An exposed isoleucine on a helix of the target, a transcriptional regulator, lies in the middle of the site this nanobody covers, with an aspartate beside it and two lysines nearby. All structures and binding outcomes here come from a prediction model, and none is measured.

Target sequence: MLKIDAIAFFGSKTKLANVAGVRLASVAAWGELVPEGRAMRLQEASGGELQYDPKVYDEYRKAKRAGRLNNENHH

Starting binder: QVQLVESGGGLVQPGGSLRLSCVASGFTARFASFHYMGWFRQAPGKEREGLSRISIGSSGSTSYSDSVKGRFTISRDNAKNTVYLQMNSLKPEDTAVYYCARGPLDTLDPGDWEYWGQGTQVTVSS

Numbering runs sequentially along each chain and follows no antibody scheme. The isoleucine is target I4, initially surrounded by binder H35 from the CDR1 loop and P104 and Y115 from CDR3. Binder T28 and H35 hydrogen-bond to target D5, while binder F31 rests against target D5 and L50. Salt bridges join binder R30 to target E49, and binder E114 to target K3 and K13. Each trial makes replacements in the parent sequence, the best binder design so far, and is judged against it.

Trial 1. Our model estimates that G103W, in CDR3, greatly diminishes binding. The glycine only grazes target I4, and with tryptophan the binder has no reliable placement. The large ring may not fit so close to the helix, or the loop may need a backbone shape that glycine adopts most easily.

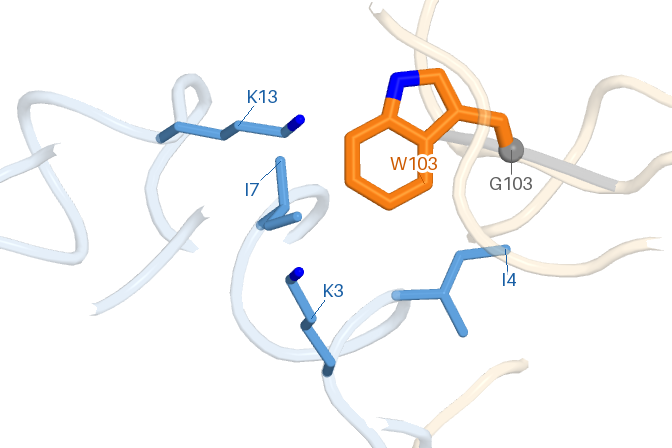
G103W laid onto the parent's pose, with the old side chain gray, the new one orange and target K3, I4, I7 and K13 blue. The close-ups each come from a single predicted structure, whose polar contacts are dashed; the description keeps to bonds found in a majority of the models.

Trial 2. Here G111E with Y115W, both in CDR3, sharply lowers predicted binding. In the parent, the G111 backbone hydrogen-bonds to target K13, and Y115 to the backbone of target K3, I4 and E32. The variant's position is uncertain. Tryptophan lacks the tyrosine hydroxyl, a plausible cost, but either replacement could be responsible.

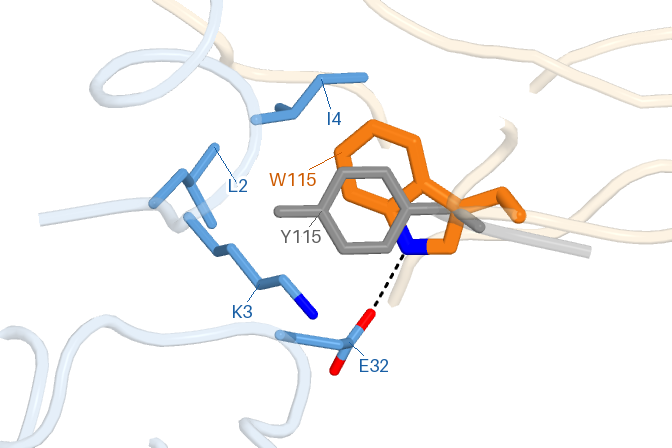
Y115W beside target L2, K3, I4 and E32.

Trial 3. The F34R and D112E variant is expected to leave this binder better able to bind the target. In CDR1, R34 settles against target A8, which phenylalanine only brushes. In CDR3, E112 just reaches target K13, whereas aspartate has no lasting contact. Closer packing or a longer acid near the lysine could each help. Both replacements enter the parent sequence.

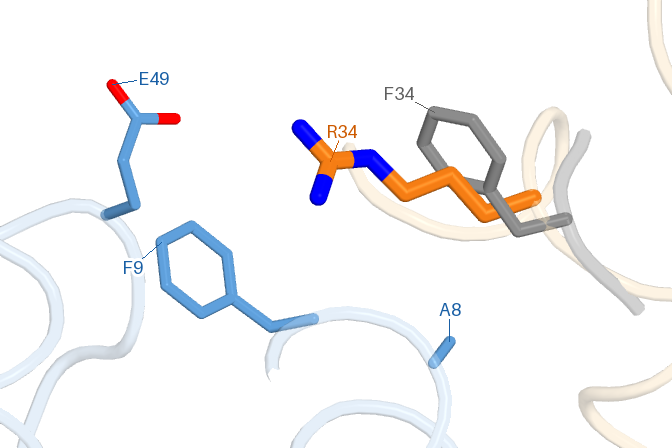
F34R with target A8, F9 and E49.

Trial 4. Our model estimates that T28R in CDR1 with G111S in CDR3 boosts binding. R28 gives up threonine's hydrogen bond to target D5, but the backbones of binder R30 and F31 now bond to that aspartate, and R30 also meets target Q51. S111 keeps the backbone bond to target K13, while framework V2 leaves target L2 and E32. CDR1 may be seated better, though neither replacement is isolated. Both are carried forward.

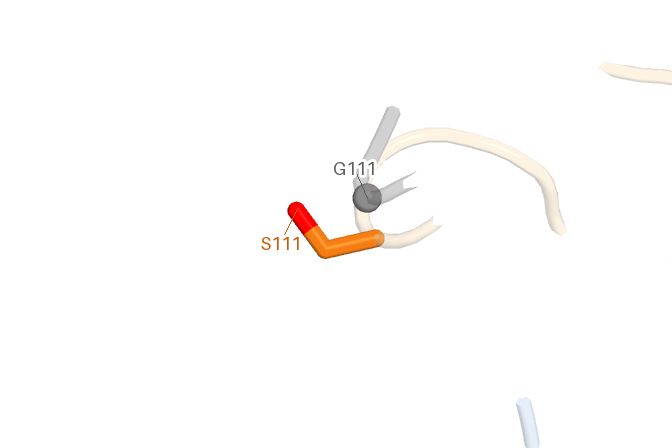
G111S, with no target residue near enough to be drawn.

Trial 5. Here A29V, in CDR1, lowers predicted binding. Alanine lightly touches target L2 and D5, and valine presses more firmly on L2. The added contact does not explain the loss, although a branched, nonpolar group may be a poor neighbor for the charged D5.

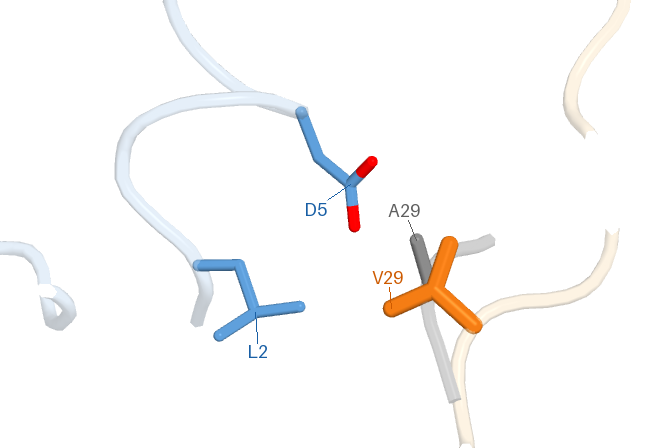
A29V next to target L2 and D5.

Trial 6. The F31H and H35E variant is predicted to be far less able to bind, and the model cannot place it with confidence. In the parent's CDR1, F31 lies against target D5, F9, E49 and L50, while H35 covers target I4 and hydrogen-bonds to D5. Histidine is probably too polar for the phenylalanine's patch, and glutamate may repel D5, but these effects cannot be separated.

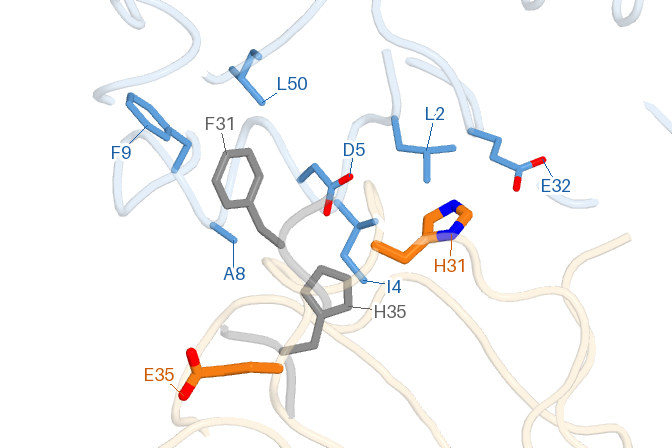
F31H and H35E laid onto the parent's pose, among target residues including I4, D5, F9 and L50.

Trial 7. Our model estimates that G103L with E112R greatly diminishes binding. In the parent these CDR3 positions only skim target I4 and K13, respectively, and the variant yields no dependable complex. Leucine may crowd the loop, as suspected for tryptophan, and arginine would bring a positive charge toward the lysine.

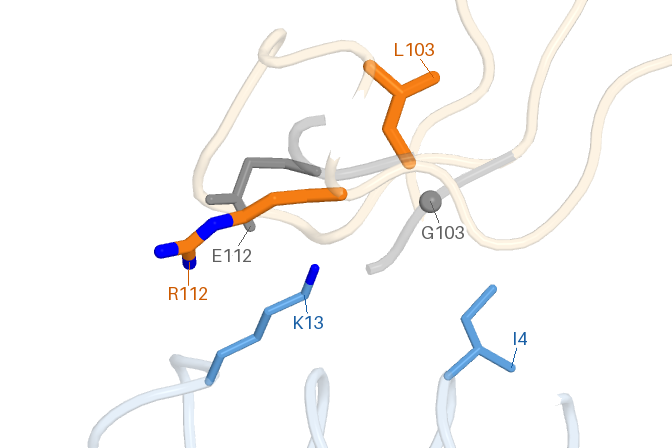
G103L and E112R overlaid on the parent's pose, near target I4 and K13.

Trial 8. Here E114Q, in CDR3, keeps predicted binding about steady. Glutamate forms salt bridges with target K3 and K13 and touches I7. The neutral glutamine instead lies against target K3 and I4 and hydrogen-bonds to the I4 backbone. These contacts seem to make up for the lost charge pairs. The parent sequence keeps E114.

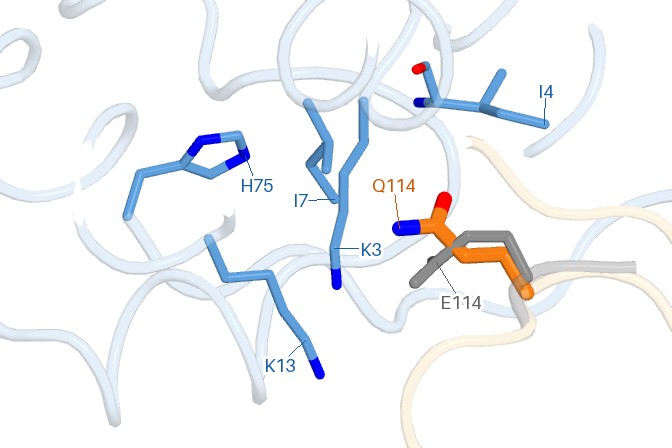
E114Q with target K3, I4, I7, K13 and H75.

Trial 9. The R34Y and H35W variant is expected to leave the binder much less able to bind. Parent R34 now only brushes target A8 and F9, whereas H35 engages both I4 and D5 on the target. With two large rings in CDR1, no convincing arrangement emerges. Tryptophan may be too big to reproduce histidine's hydrogen bond, though tyrosine may share the blame.

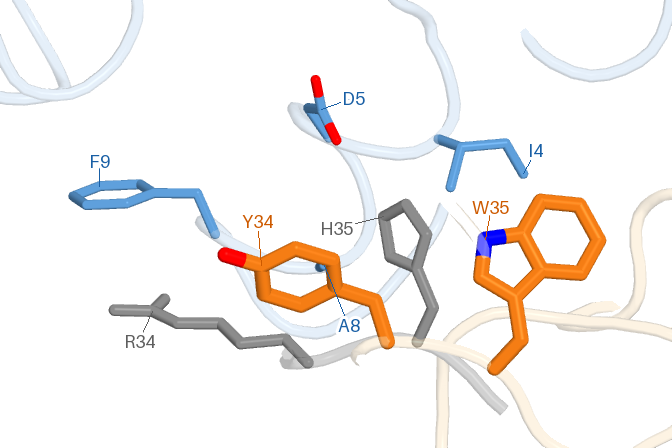
R34Y and H35W beside target I4, D5, A8 and F9.

Trial 10. Our model estimates that A29N with R30K, in CDR1, strongly diminishes binding. N29 loses alanine's light contacts. K30 retains arginine's hydrogen bond to the target E49 backbone, but not its contact with Q51 or its backbone bond to D5. Binder F31 also loses its backbone bond to D5, so the loop probably suffers from releasing that aspartate with nothing in return.

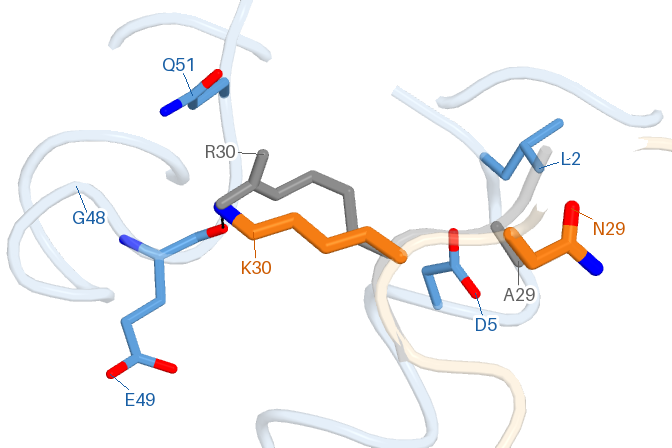
A29N and R30K with target L2, D5, G48, E49 and Q51.

Trial 11. Here F31W in CDR1 with Y115S in CDR3 lowers predicted binding by a wide margin. Neither new residue holds a stable contact, so both aromatic footholds are gone. The binder shifts, and R30 lets go of target D5, E49 and Q51. Binder Q1, R34 and R102 pick up target E32, E49 and I4, respectively, which apparently falls well short of compensating.

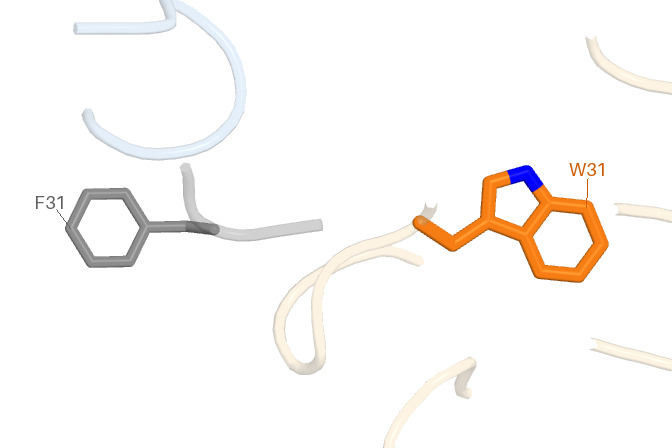
F31W with the old binder laid onto the new pose and no target residue within drawing range.

Trial 12. The A29V and R102Y variant is predicted to be less able to bind. In CDR3, Y102 leans on target I4 more closely than arginine does, while V29 makes only glancing contacts. Binder R30 loses its bond to the target E49 backbone, and binder Y115 its packing against target E32. Valine alone is already unfavorable, so the tyrosine's own effect is unclear.

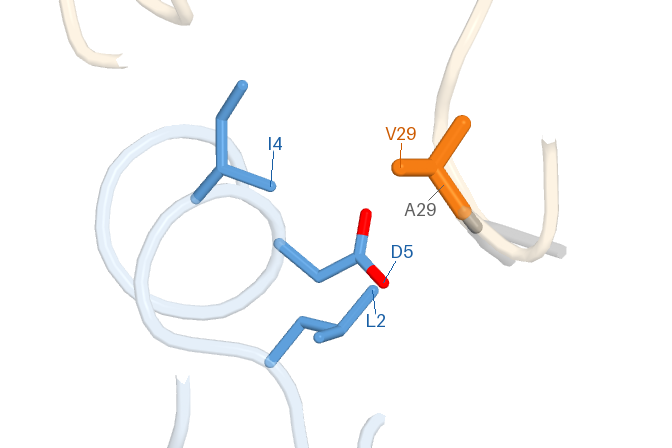
A29V near target L2, I4 and D5.

Trial 13. Our model estimates that G103S with E114D, in CDR3, severely diminishes binding, and it finds no trustworthy placement. Aspartate keeps the charge but may be too short to bridge target K3 and K13. Alternatively, even serine may be too much beside target I4, which would fit the other replacements of binder G103.

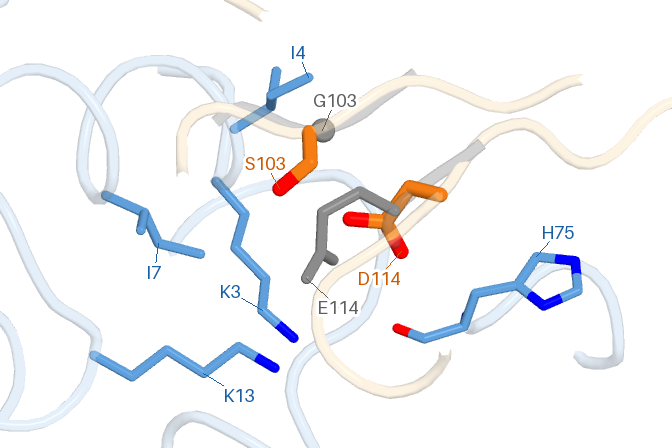
G103S and E114D laid onto the parent's pose, with target K3, I4, I7, K13 and H75.

Trial 14. Here E112Y, in CDR3, greatly lowers predicted binding and leaves the binder's position unresolved. Glutamate's faint contact with target K13 does not account for so large an effect. An acid here may support the loop's shape or offset the target's nearby positive charge.

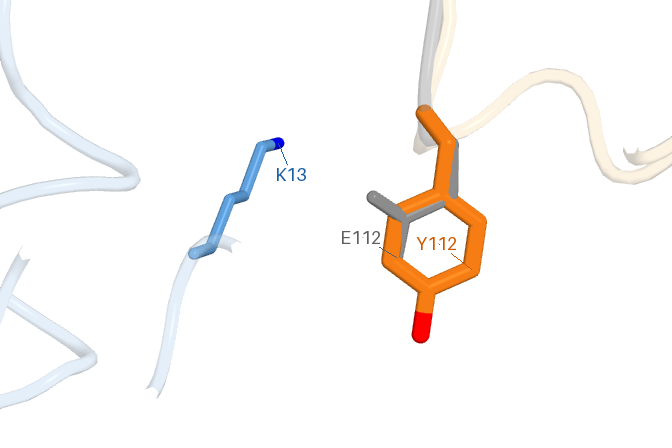
E112Y overlaid on the parent's pose, beside target K13.

Trial 15. The A29N and R34M variant is expected to bind about as well as the parent. In CDR1, N29 now hydrogen-bonds to target D5, and M34 sits more closely on target A8. Binder R30 gains a salt bridge to target E49 but leaves Q51, and the backbones of binder R30 and F31 release D5. Gains and losses appear to cancel, so asparagine need not always be costly at position 29. Neither replacement is kept.

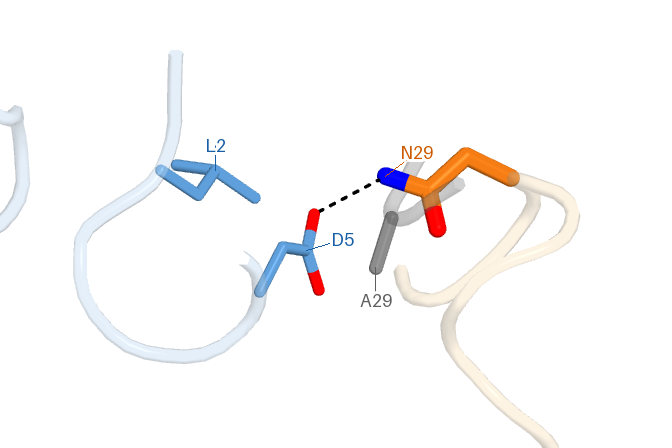
A29N with target L2 and D5.

Trial 16. Our model estimates that H35I in CDR1 with R102V in CDR3 diminishes binding. Isoleucine still covers target I4 but cannot hydrogen-bond to D5 as histidine does. V102, like arginine, only grazes I4, and binder R34 gains packing on target A8. The missing hydrogen bond is the likeliest cause, although the paired change leaves that open.

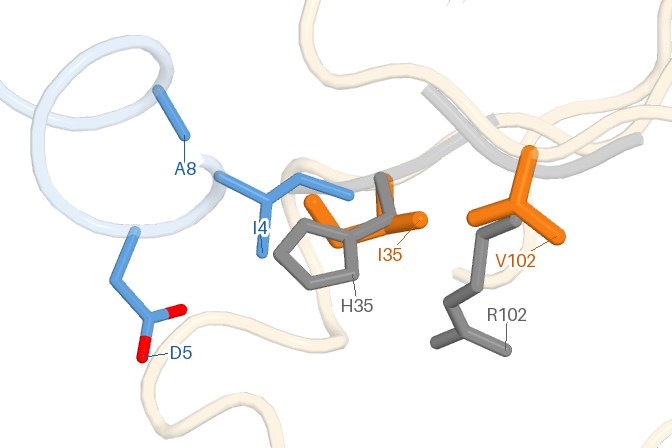
H35I and R102V near target I4, D5 and A8.

Trial 17. Here A29S, in CDR1, raises predicted binding. Serine turns alanine's light touch on target D5 into a hydrogen bond. Binder R30 and F31 lose their backbone bonds to D5, and R30 leaves target Q51, but the exchange seems worthwhile. A small hydroxyl group probably suits the carboxylate better than the methyl groups of alanine or valine. A29S joins the parent sequence.

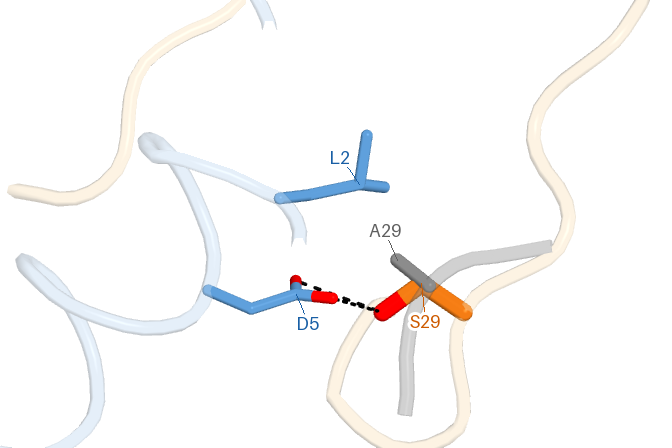
A29S beside target L2 and D5.

Trial 18. The R28Y and S111V variant is predicted to leave the binder about as able to bind as before. In CDR1, R28 hardly reaches target L2, and tyrosine finds no regular partner. In CDR3, V111 keeps the hydrogen bond to target K13, presumably because that bond uses the binder's backbone. The parent sequence is unchanged.

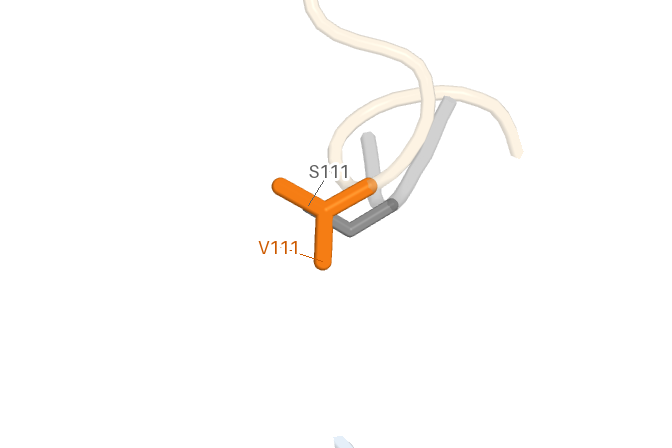
S111V, with no target residue close enough to show.

The best design overall is that of trial 17, carrying T28R, A29S, F34R, G111S and D112E. It is predicted to bind far better than the starting binder, with moderate confidence in the modelled interface.

Final binder: QVQLVESGGGLVQPGGSLRLSCVASGFRSRFASRHYMGWFRQAPGKEREGLSRISIGSSGSTSYSDSVKGRFTISRDNAKNTVYLQMNSLKPEDTAVYYCARGPLDTLDPSEWEYWGQGTQVTVSS

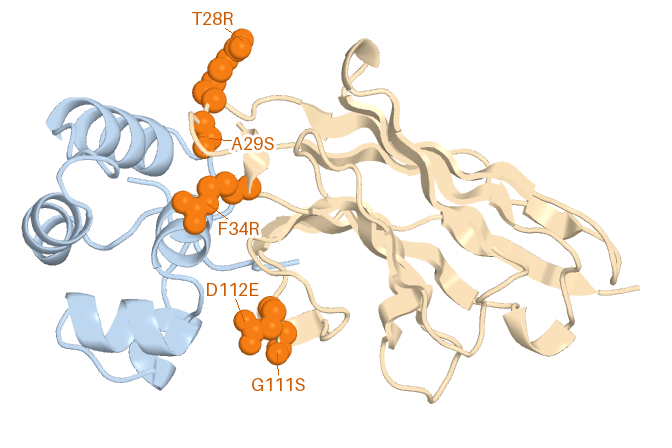
The whole final complex, with the target pale blue, the binder pale orange and side chains that differ from the start as orange spheres.

The predictions favor a binder that encloses target I4 and offers hydrogen bonds to target D5. In CDR1, this means a small hydrogen-bond donor such as serine at 29, phenylalanine at 31 against target F9 and L50, and histidine at 35 to serve both I4 and D5. Binder R30 adds a bond to the target E49 backbone. In CDR3, the nonpolar P104 and L105 cover the surface around target I7, and Y115 spans target I4 and E32. Position 114 accepts glutamate or glutamine beside target K3, while 112 appears to prefer an acid. Position 111 holds target K13 through its backbone and, like 28 and 34, tolerates some variety.

The predictions disfavor valine at binder position 29 and tyrosine at 112, and every variant that replaces G103 fares far worse. Replacements of R30, F31, H35 or Y115 also look best avoided, although that evidence comes only from paired changes. Added bulk near the middle of the site brings no predicted gain, whereas one small polar group beside target D5 does.